Side-chain swaps in a nanobody designed against a Paenibacillus lycopersici DUF3888 protein

Target, a DUF3888 domain-containing protein: MLLLLLLPHMEHELAKGYADVLKSPPMLYPYYVDVVNTERLNGFRGFSLRIVLDAVPTVGPHIAVGEDKFTFDISPIADVKLVRYEHVKGPDPSSFPPNYKDLLK

Starting binder, a 125-residue nanobody (VHH): QVQLQESGGGLVQAGGSLRLSCAASGRDRAILSYGWFRQAPGKEREFVAAIDRFGGRTKYVDSVKGRFTISRDNSKNTVYLEMNSLKPEDTAVYYCGAAYGDPDGEILAEQVKYWGQGTQVTVSS

The two are predicted to dock like this:
Amino acid sequence: MLLLLLLPHMEHELAKGYADVLKSPPMLYPYYVDVVNTERLNGFRGFSLRIVLDAVPTVGPHIAVGEDKFTFDISPIADVKLVRYEHVKGPDPSSFPPNYKDLLK
Amino acid sequence: QVQLQESGGGLVQAGGSLRLSCAASGRDRAILSYGWFRQAPGKEREFVAAIDRFGGRTKYVDSVKGRFTISRDNSKNTVYLEMNSLKPEDTAVYYCGAAYGDPDGEILAEQVKYWGQGTQVTVSS
Repeated sequence: MLLLLLLPHMEHELAKGYADVLKSPPMLYPYYVDVVNTERLNGFRGFSLRIVLDAVPTVGPHIAVGEDKFTFDISPIADVKLVRYEHVKGPDPSSFPPNYKDLLK
Repeated sequence: QVQLQESGGGLVQAGGSLRLSCAASGRDRAILSYGWFRQAPGKEREFVAAIDRFGGRTKYVDSVKGRFTISRDNSKNTVYLEMNSLKPEDTAVYYCGAAYGDPDGEILAEQVKYWGQGTQVTVSS
């Protein structure tokens, strides 16, 4: 449930983050996203949730293109704020199948 | 960095069985699967079997379906290949690989980021 709320935000950031290296935005499958940390933050109308996610985006037939971390704050009314985006690594062109190397810029 | 060490190869008569092990150490978050490849003399390295990093999804080359079983012990970080009903054409050096691809896609040698050193399997007629 919560991850489904965040996926569009994460995919939006990945499209921007990979724009210089991939010809098309990478895809993000939920089971390649790990929840690294959750933290309660006190707010005006209850608590907000801070969540840290570690994701492996893919292209084509599930080719891993990197590792990216996200920190979101989620308000009690489900407003989503991106606190931090960190591109940890990738892509690694040597790990692409030959017929999919044209997905790289 | 991931390091892979294969074991369990050897000489076996046709119809026999072997179990290969691949012990993994180190960490690379982008590894989505582990697999076995094999290379016979004068041939290119070919895909045999793969298992996703969670152990739930598998894929096999047609020539080994029903005879080979890939599995993973997450607590030991070890991947296994149970080989039954071995045939002389199964003779090869078997390599364990850790890949940036998963079994739902096409698993090619190019997607393997880390390779083991290989273990020889020889099936006599």

The site on the target combined strand residues, including Asp34, Asp54, Glu67 and Lys89, with loops carrying Tyr31 and Tyr32, Pro61 to Gly66, and Asp92 to Pro98. Both chains are numbered sequentially, without an antibody numbering scheme. All structures and effects on binding were computed, and none was measured. Each variant was built from and compared with the best design up to that point, called the reference.

The first variant combined arginine 29 to asparagine and alanine 30 to tyrosine in CDR1 with tyrosine 100 to glutamine in CDR3. Arg29 had formed salt bridges with the target's Asp34 and Asp54 and hydrogen bonds to its backbone. Ala30 had only grazed the target, while Tyr100 had lain against its Ala64 and Ser95, with a backbone hydrogen bond to Ala64. Together, the swaps were predicted to disfavor binding strongly, and the starting design remained the reference. The variant could not be placed reliably on the target. Losing the arginine's charge pairing was a plausible cause, but the effects could not be separated.

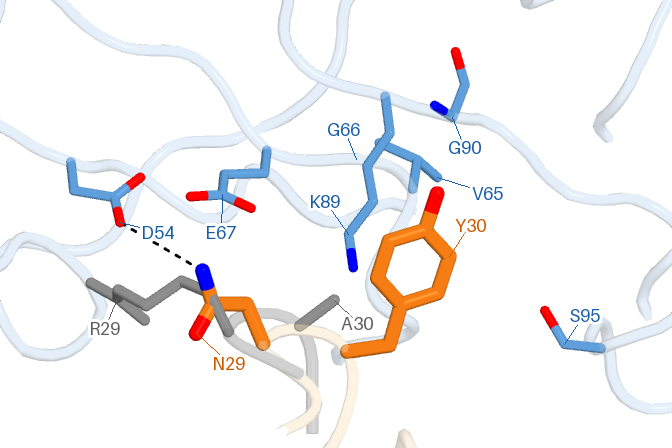
Arginine 29 to asparagine and alanine 30 to tyrosine, with old side chains in gray, new ones in orange and target residues, including Asp54, Glu67 and Lys89, in blue. The close-ups each come from a single predicted structure, whose polar contacts are dashed; the text follows the consensus of the predictions, so the two can differ.

Aspartate 104 to phenylalanine changed a CDR3 residue that had rested against the target's His62. The swap was predicted to be roughly neutral for binding and was not kept. Phe104 lay against the same histidine, and the binder's Arg57 lost its hydrogen bond to the target's Tyr32. The ring found no additional partner, which may explain why its extra bulk brought no benefit.

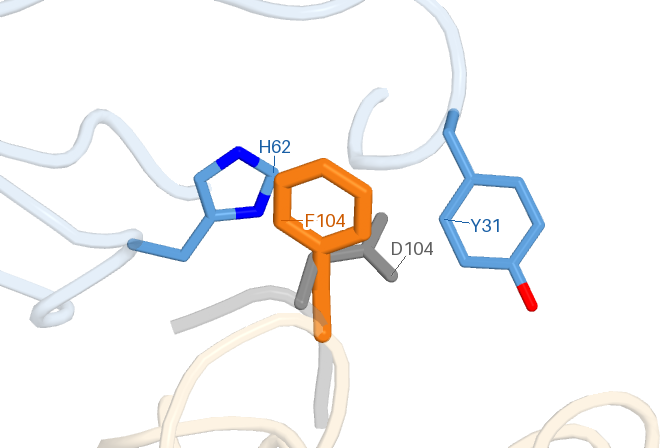
Aspartate 104 to phenylalanine, with the target's Tyr31 and His62.

Three conservative CDR3 swaps came together: tyrosine 100 to phenylalanine, aspartate 102 to glutamate and aspartate 104 to asparagine. Tyr100 had contacted the target's Ala64 and Ser95, Asp102 had hydrogen-bonded to its Tyr32 and His62, and Asp104 had leaned on His62. This variant's predicted affinity was lower than that of the reference, which stayed in place. Its position on the target was uncertain, so no contacts were available to explain the decline.

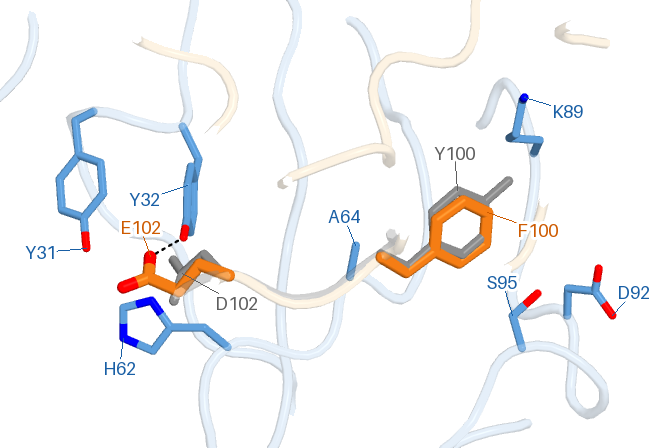
Tyrosine 100 to phenylalanine and aspartate 102 to glutamate, with the target's Tyr32, His62, Ala64 and Ser95.

Glycine 101 to valine added a branched side chain in CDR3, where the glycine had only brushed the target's His62. According to the prediction, the binder became about no better or worse at holding the target, and the glycine stayed. Val101 packed against the target's Ile63. Elsewhere, the binder's Arg53 and Phe54 gained contact with the target's Tyr32, while its Arg57 let go of that residue and of Tyr31. The gains and losses may have cancelled.

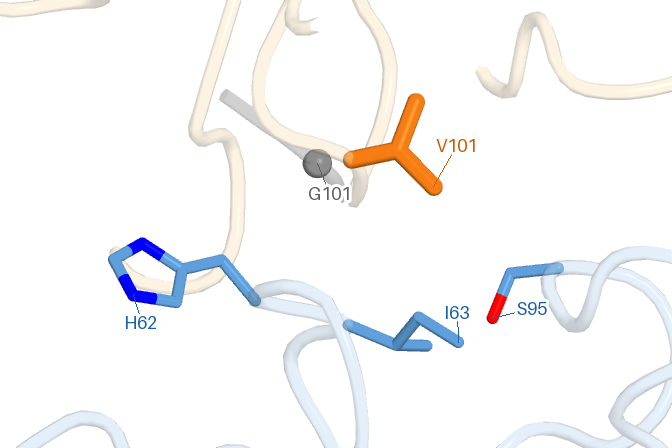
Glycine 101 to valine, with the target's His62, Ile63 and Ser95.

Glycine 101 to asparagine was combined with glutamate 106 to valine and glutamate 110 to valine, all in CDR3. Gly101 and Glu106 had been in marginal contact with the target's His62 and Pro61, respectively, and Glu110 had rested on its Pro98. Introducing these swaps lowered the predicted affinity, and they were dropped. No dependable model of the complex emerged, leaving the cause open.

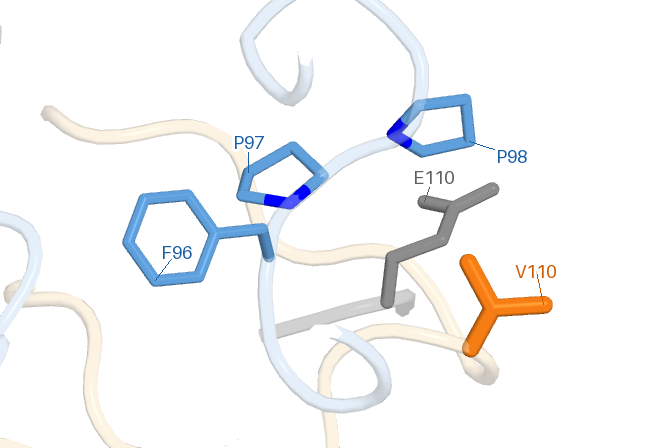
Glutamate 110 to valine, with the target's Phe96, Pro97 and Pro98.

Phenylalanine 54 to tyrosine added a hydroxyl to a CDR2 ring that had packed against the target's Tyr31. The swap was predicted to favor binding strongly, and this variant became the reference. Tyr54 lay against both Tyr31 and Tyr32 of the target and hydrogen-bonded to its Asp34. The binder's Tyr100 also gained a hydrogen bond to the target's Lys89. Tyrosine probably suited this spot because its ring could meet the aromatic pair while its polar tip reached the neighboring carboxylate.

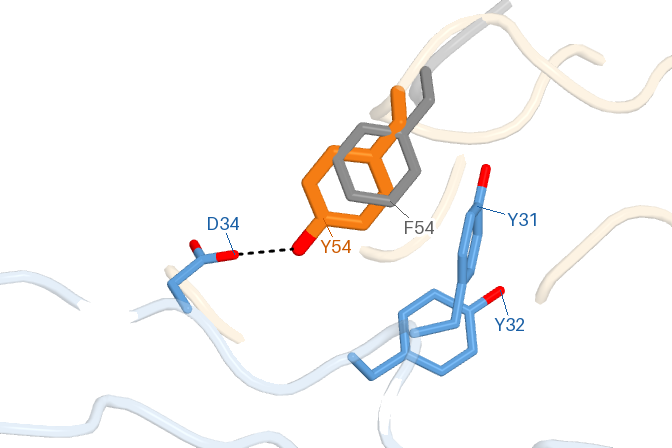
Phenylalanine 54 to tyrosine, with the target's Tyr31, Tyr32 and Asp34.

Tyrosine 54 to arginine replaced that ring, and its contacts with the target's Tyr31, Tyr32 and Asp34, with a flexible, positively charged chain. The swap was computed to be highly unfavorable for binding, so the tyrosine was retained. Arg54 formed a salt bridge with Asp34, touched Tyr31 and hydrogen-bonded to the target's backbone at Tyr31 and Val33. However, it no longer packed on Tyr32, and the binder's Arg29 lost its hydrogen bond to that residue's backbone. Charge pairing apparently could not substitute for the fit of the ring.

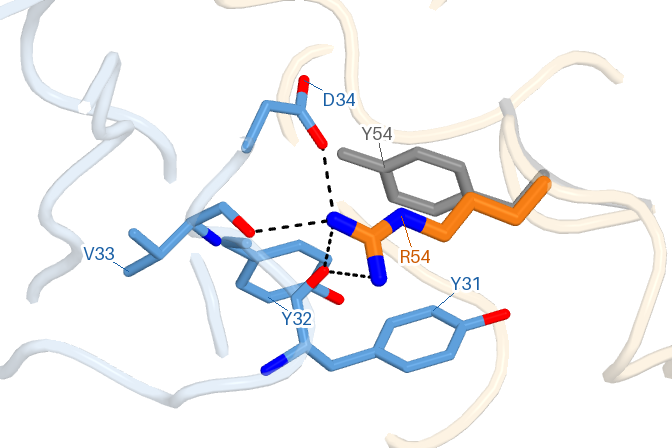
Tyrosine 54 to arginine, with the target's Tyr31, Tyr32, Val33 and Asp34.

Alanine 30 to methionine lengthened a CDR1 side chain that had scarcely reached the target's Val56, Ala64 and Gly66. The variant's predicted affinity was higher than that of the reference, and it became the new reference. Met30 packed against the target's Ala64, Val65, Gly66 and Lys89, although the binder's Tyr100 lost its hydrogen bond to Lys89. The flexible, nonpolar chain likely filled space over these small residues that alanine had left empty.

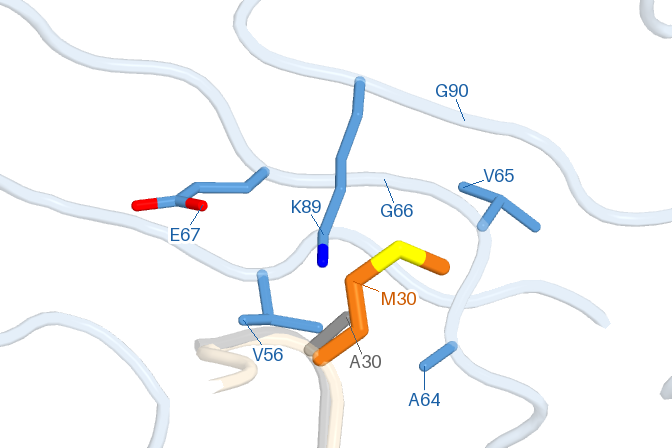
Alanine 30 to methionine, with the target's Ala64, Val65, Gly66 and Lys89.

The next variant carried aspartate 28 to glutamate in CDR1, glycine 56 to threonine in CDR2 and glycine 105 to asparagine in CDR3. Asp28 had formed a salt bridge with the target's Lys89. Gly56 had skimmed the target's Tyr31, and Gly105 its Pro61 and His62. According to the prediction, the combination made the binder worse at holding the target, and it was set aside. Glu28 kept the salt bridge, Thr56 hydrogen-bonded to Tyr31, and Asn105 remained peripheral. These contacts did not explain the decline, though replacing glycines can strain a loop.

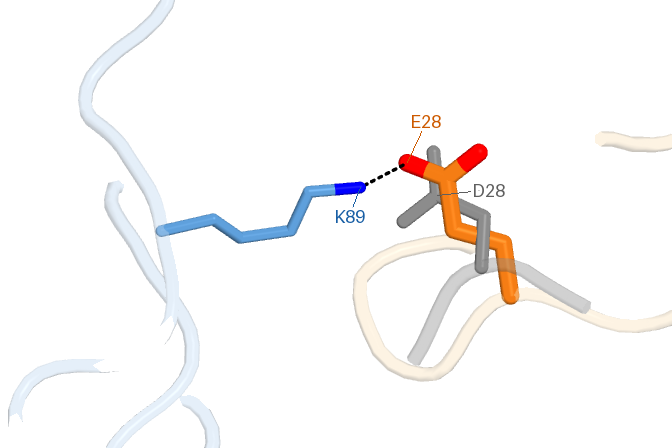
Aspartate 28 to glutamate, with the target's Lys89.

Aspartate 28 to serine shortened and neutralized the side chain that had paired with the target's Lys89. Introducing it sharply lowered the predicted affinity, and the reference was unchanged. Ser28 hardly reached the lysine. The binder's Arg29 gained a salt bridge with the target's Asp54, and its Arg57 a hydrogen bond to the target's Tyr31, but these apparently could not make up for the lost charge pair.

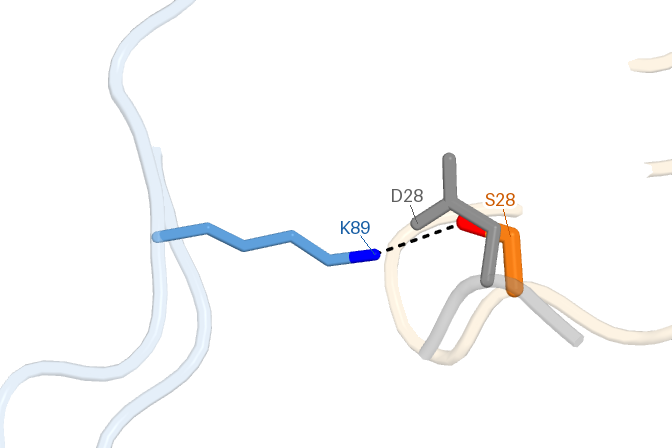
Aspartate 28 to serine, with the target's Lys89.

Lysine 113 to glycine removed a CDR3 side chain that had formed a salt bridge with the target's Asp92. The swap was predicted to disfavor binding and was not adopted. Gly113 made no lasting contact, and the binder's Tyr100 stopped packing against the target's Ala64 and Asp92. The lysine may therefore have both paired with the aspartate and helped seat the nearby tyrosine.

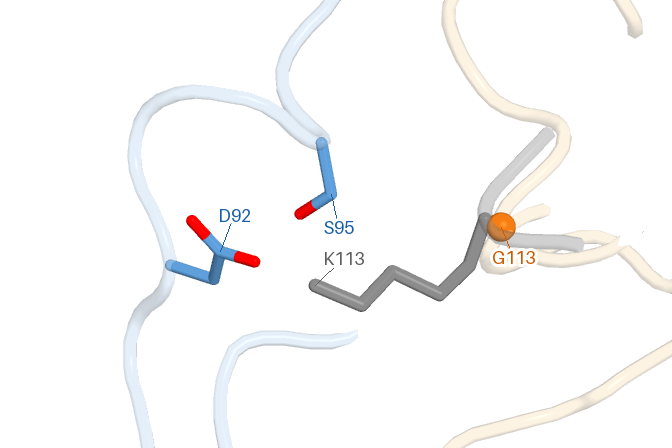
Lysine 113 to glycine, with the target's Asp92 and Ser95.

Lysine 113 to leucine put a nonpolar side chain in place of the same partner of the target's Asp92. This was predicted to be unfavorable for binding, and the lysine stayed. Leu113 rested against the target's Ser95, while hydrogen bonds from the binder's Tyr54 and Asp102 to the target's Asp34 and His62, respectively, disappeared. Together with the glycine result, this suggested that position 113 needed the positive charge and that bulk alone was not enough.

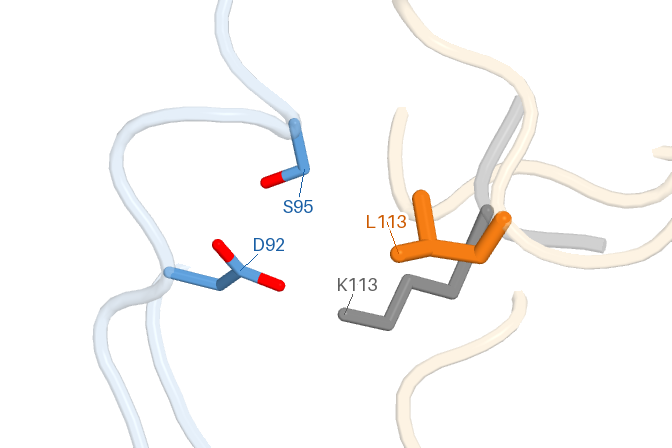
Lysine 113 to leucine, with the target's Asp92 and Ser95.

Tyrosine 100 to aspartate replaced a CDR3 residue that had packed against the target's Ala64, Asp92 and Ser95 and shared a backbone hydrogen bond with Ala64. The variant's computed affinity was lower than that of the reference, so it was not carried forward. Asp100 preserved the backbone bond but none of the packing, and the binder's Lys113 lost its salt bridge with Asp92. The missing ring, and a new negative charge near the target's aspartate, probably both contributed.

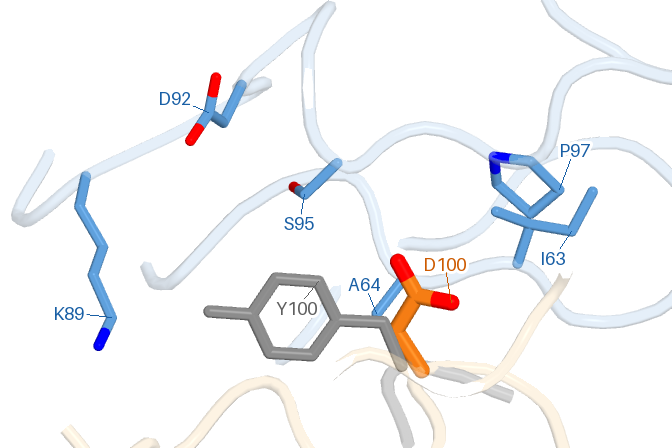
Tyrosine 100 to aspartate, with the target's Ala64, Asp92 and Ser95.

Arginine 29 to phenylalanine changed a CDR1 residue that had formed a salt bridge with the target's Asp34, hydrogen-bonded to its backbone at Tyr32 and Asp54, and lain against its Asp54, Val56 and Glu67. According to the prediction, the swap made the binder much worse at holding the target, and Arg29 was kept. The variant had no trustworthy bound arrangement. Phenylalanine offers neither charge nor side-chain hydrogen bonds, so it was probably a poor match for this acidic patch, as the earlier asparagine may also have been.

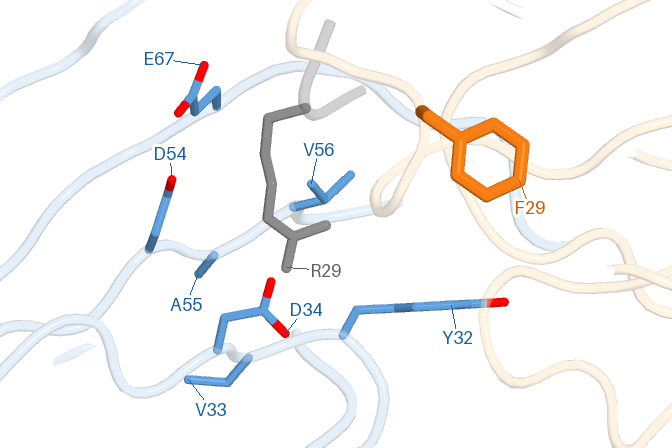
Arginine 29 to phenylalanine, overlaid on the reference's pose, with the target's Tyr32, Asp34, Asp54 and Glu67.

Glycine 101 to isoleucine, aspartate 102 to alanine and glutamine 111 to glutamate were made together in CDR3. Gly101 had grazed the target's His62, Asp102 had packed against and hydrogen-bonded to its Tyr32 and His62, and Gln111 had rested on its Pro97. Introducing the set raised the predicted affinity, and this variant became the reference. Ile101 packed against the target's Ile63, Ala102 lay on His62 and made a backbone hydrogen bond with it, and Glu111 touched both Pro97 and Pro98. The binder's Asp104 gained a hydrogen bond to His62, while its Tyr54 lost the one to the target's Asp34. A closer fit along the His62 loop may have helped, but no single swap could be credited, especially as valine 101 had reached Ile63 without a predicted gain.

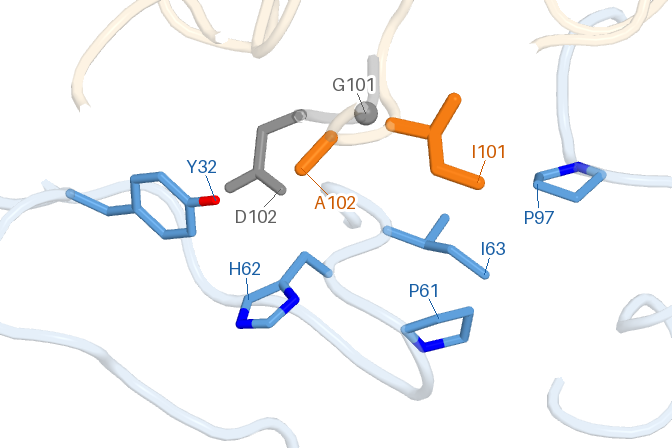
Aspartate 102 to alanine and glycine 101 to isoleucine, with the target's Tyr32, His62 and Ile63.

Aspartate 28 to tyrosine and leucine 32 to isoleucine in CDR1 were combined with leucine 108 to tyrosine in CDR3. Asp28 had paired with the target's Lys89, Leu32 had packed against its Tyr32 and Ala64, and Leu108 against its Pro98. The swaps were predicted to disfavor binding strongly and were discarded. The complex could not be modelled with confidence. Removing the charge at position 28 was a likely contributor, given the serine result, though the other swaps may also have mattered.

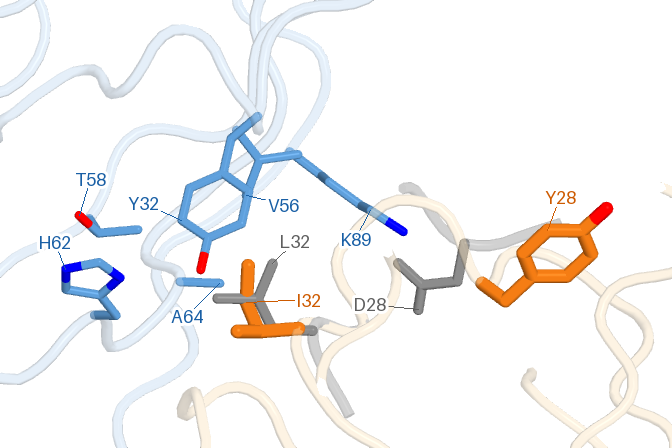
Leucine 32 to isoleucine and aspartate 28 to tyrosine, with the target's Tyr32, Ala64 and Lys89.

Aspartate 28 to asparagine kept the size of the residue paired with the target's Lys89 but removed its charge. The swap was predicted to be unfavorable for binding, and the reference stood. Asn28 hydrogen-bonded to the lysine, while the binder's Tyr100 lost contact with the target's Asp92, and its Leu108 and Glu111 with the target's Pro98. A neutral hydrogen bond seemed to be only a partial substitute for the salt bridge.

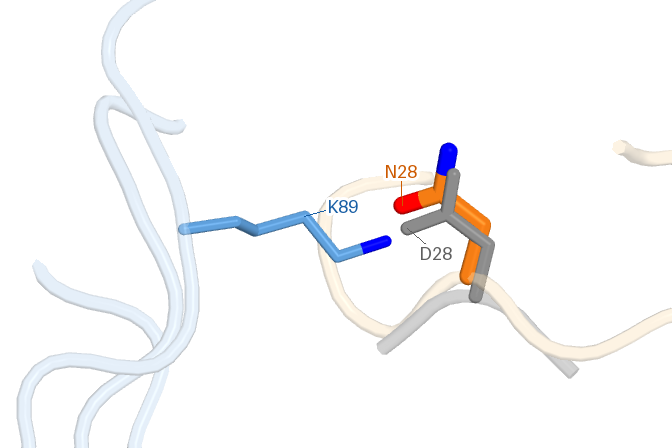
Aspartate 28 to asparagine, with the target's Lys89.

The best design overall carried five swaps: alanine 30 to methionine, phenylalanine 54 to tyrosine, glycine 101 to isoleucine, aspartate 102 to alanine and glutamine 111 to glutamate. It was predicted to bind far better than the starting design, with a confidently modelled interface.

Final binder: QVQLQESGGGLVQAGGSLRLSCAASGRDRMILSYGWFRQAPGKEREFVAAIDRYGGRTKYVDSVKGRFTISRDNSKNTVYLEMNSLKPEDTAVYYCGAAYIAPDGEILAEEVKYWGQGTQVTVSS

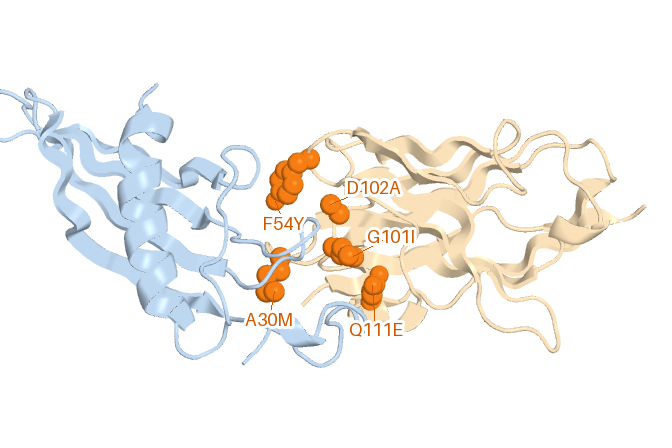
The whole final complex, with the target in pale blue, the binder in pale orange and the side chains that differ from the start as orange spheres.

The predictions favored a binder that matched the target's charges: Asp28 opposite the target's Lys89, Arg29 in its acidic patch around Asp34 and Asp54, and Lys113 opposite its Asp92. The binder's Arg27 also paired with the target's Asp54 and Glu67 in the final model, but was never varied. Alongside these charges, the predictions favored close packing, with Tyr54 against the target's Tyr32, a long nonpolar Met30 over its Ala64 to Gly66, and the Tyr100 ring beside its Asp92. Ile101 and Ala102 along the target's His62 and Ile63, with Glu111 on its Pro97 and Pro98, were favored only as a set. Added bulk alone at binder positions 101 or 104 brought no predicted gain. The changes to avoid, according to the predictions, were removing the charge at binder positions 28, 29 or 113, and trading the rings at 54 and 100 for charged side chains such as arginine and aspartate, respectively.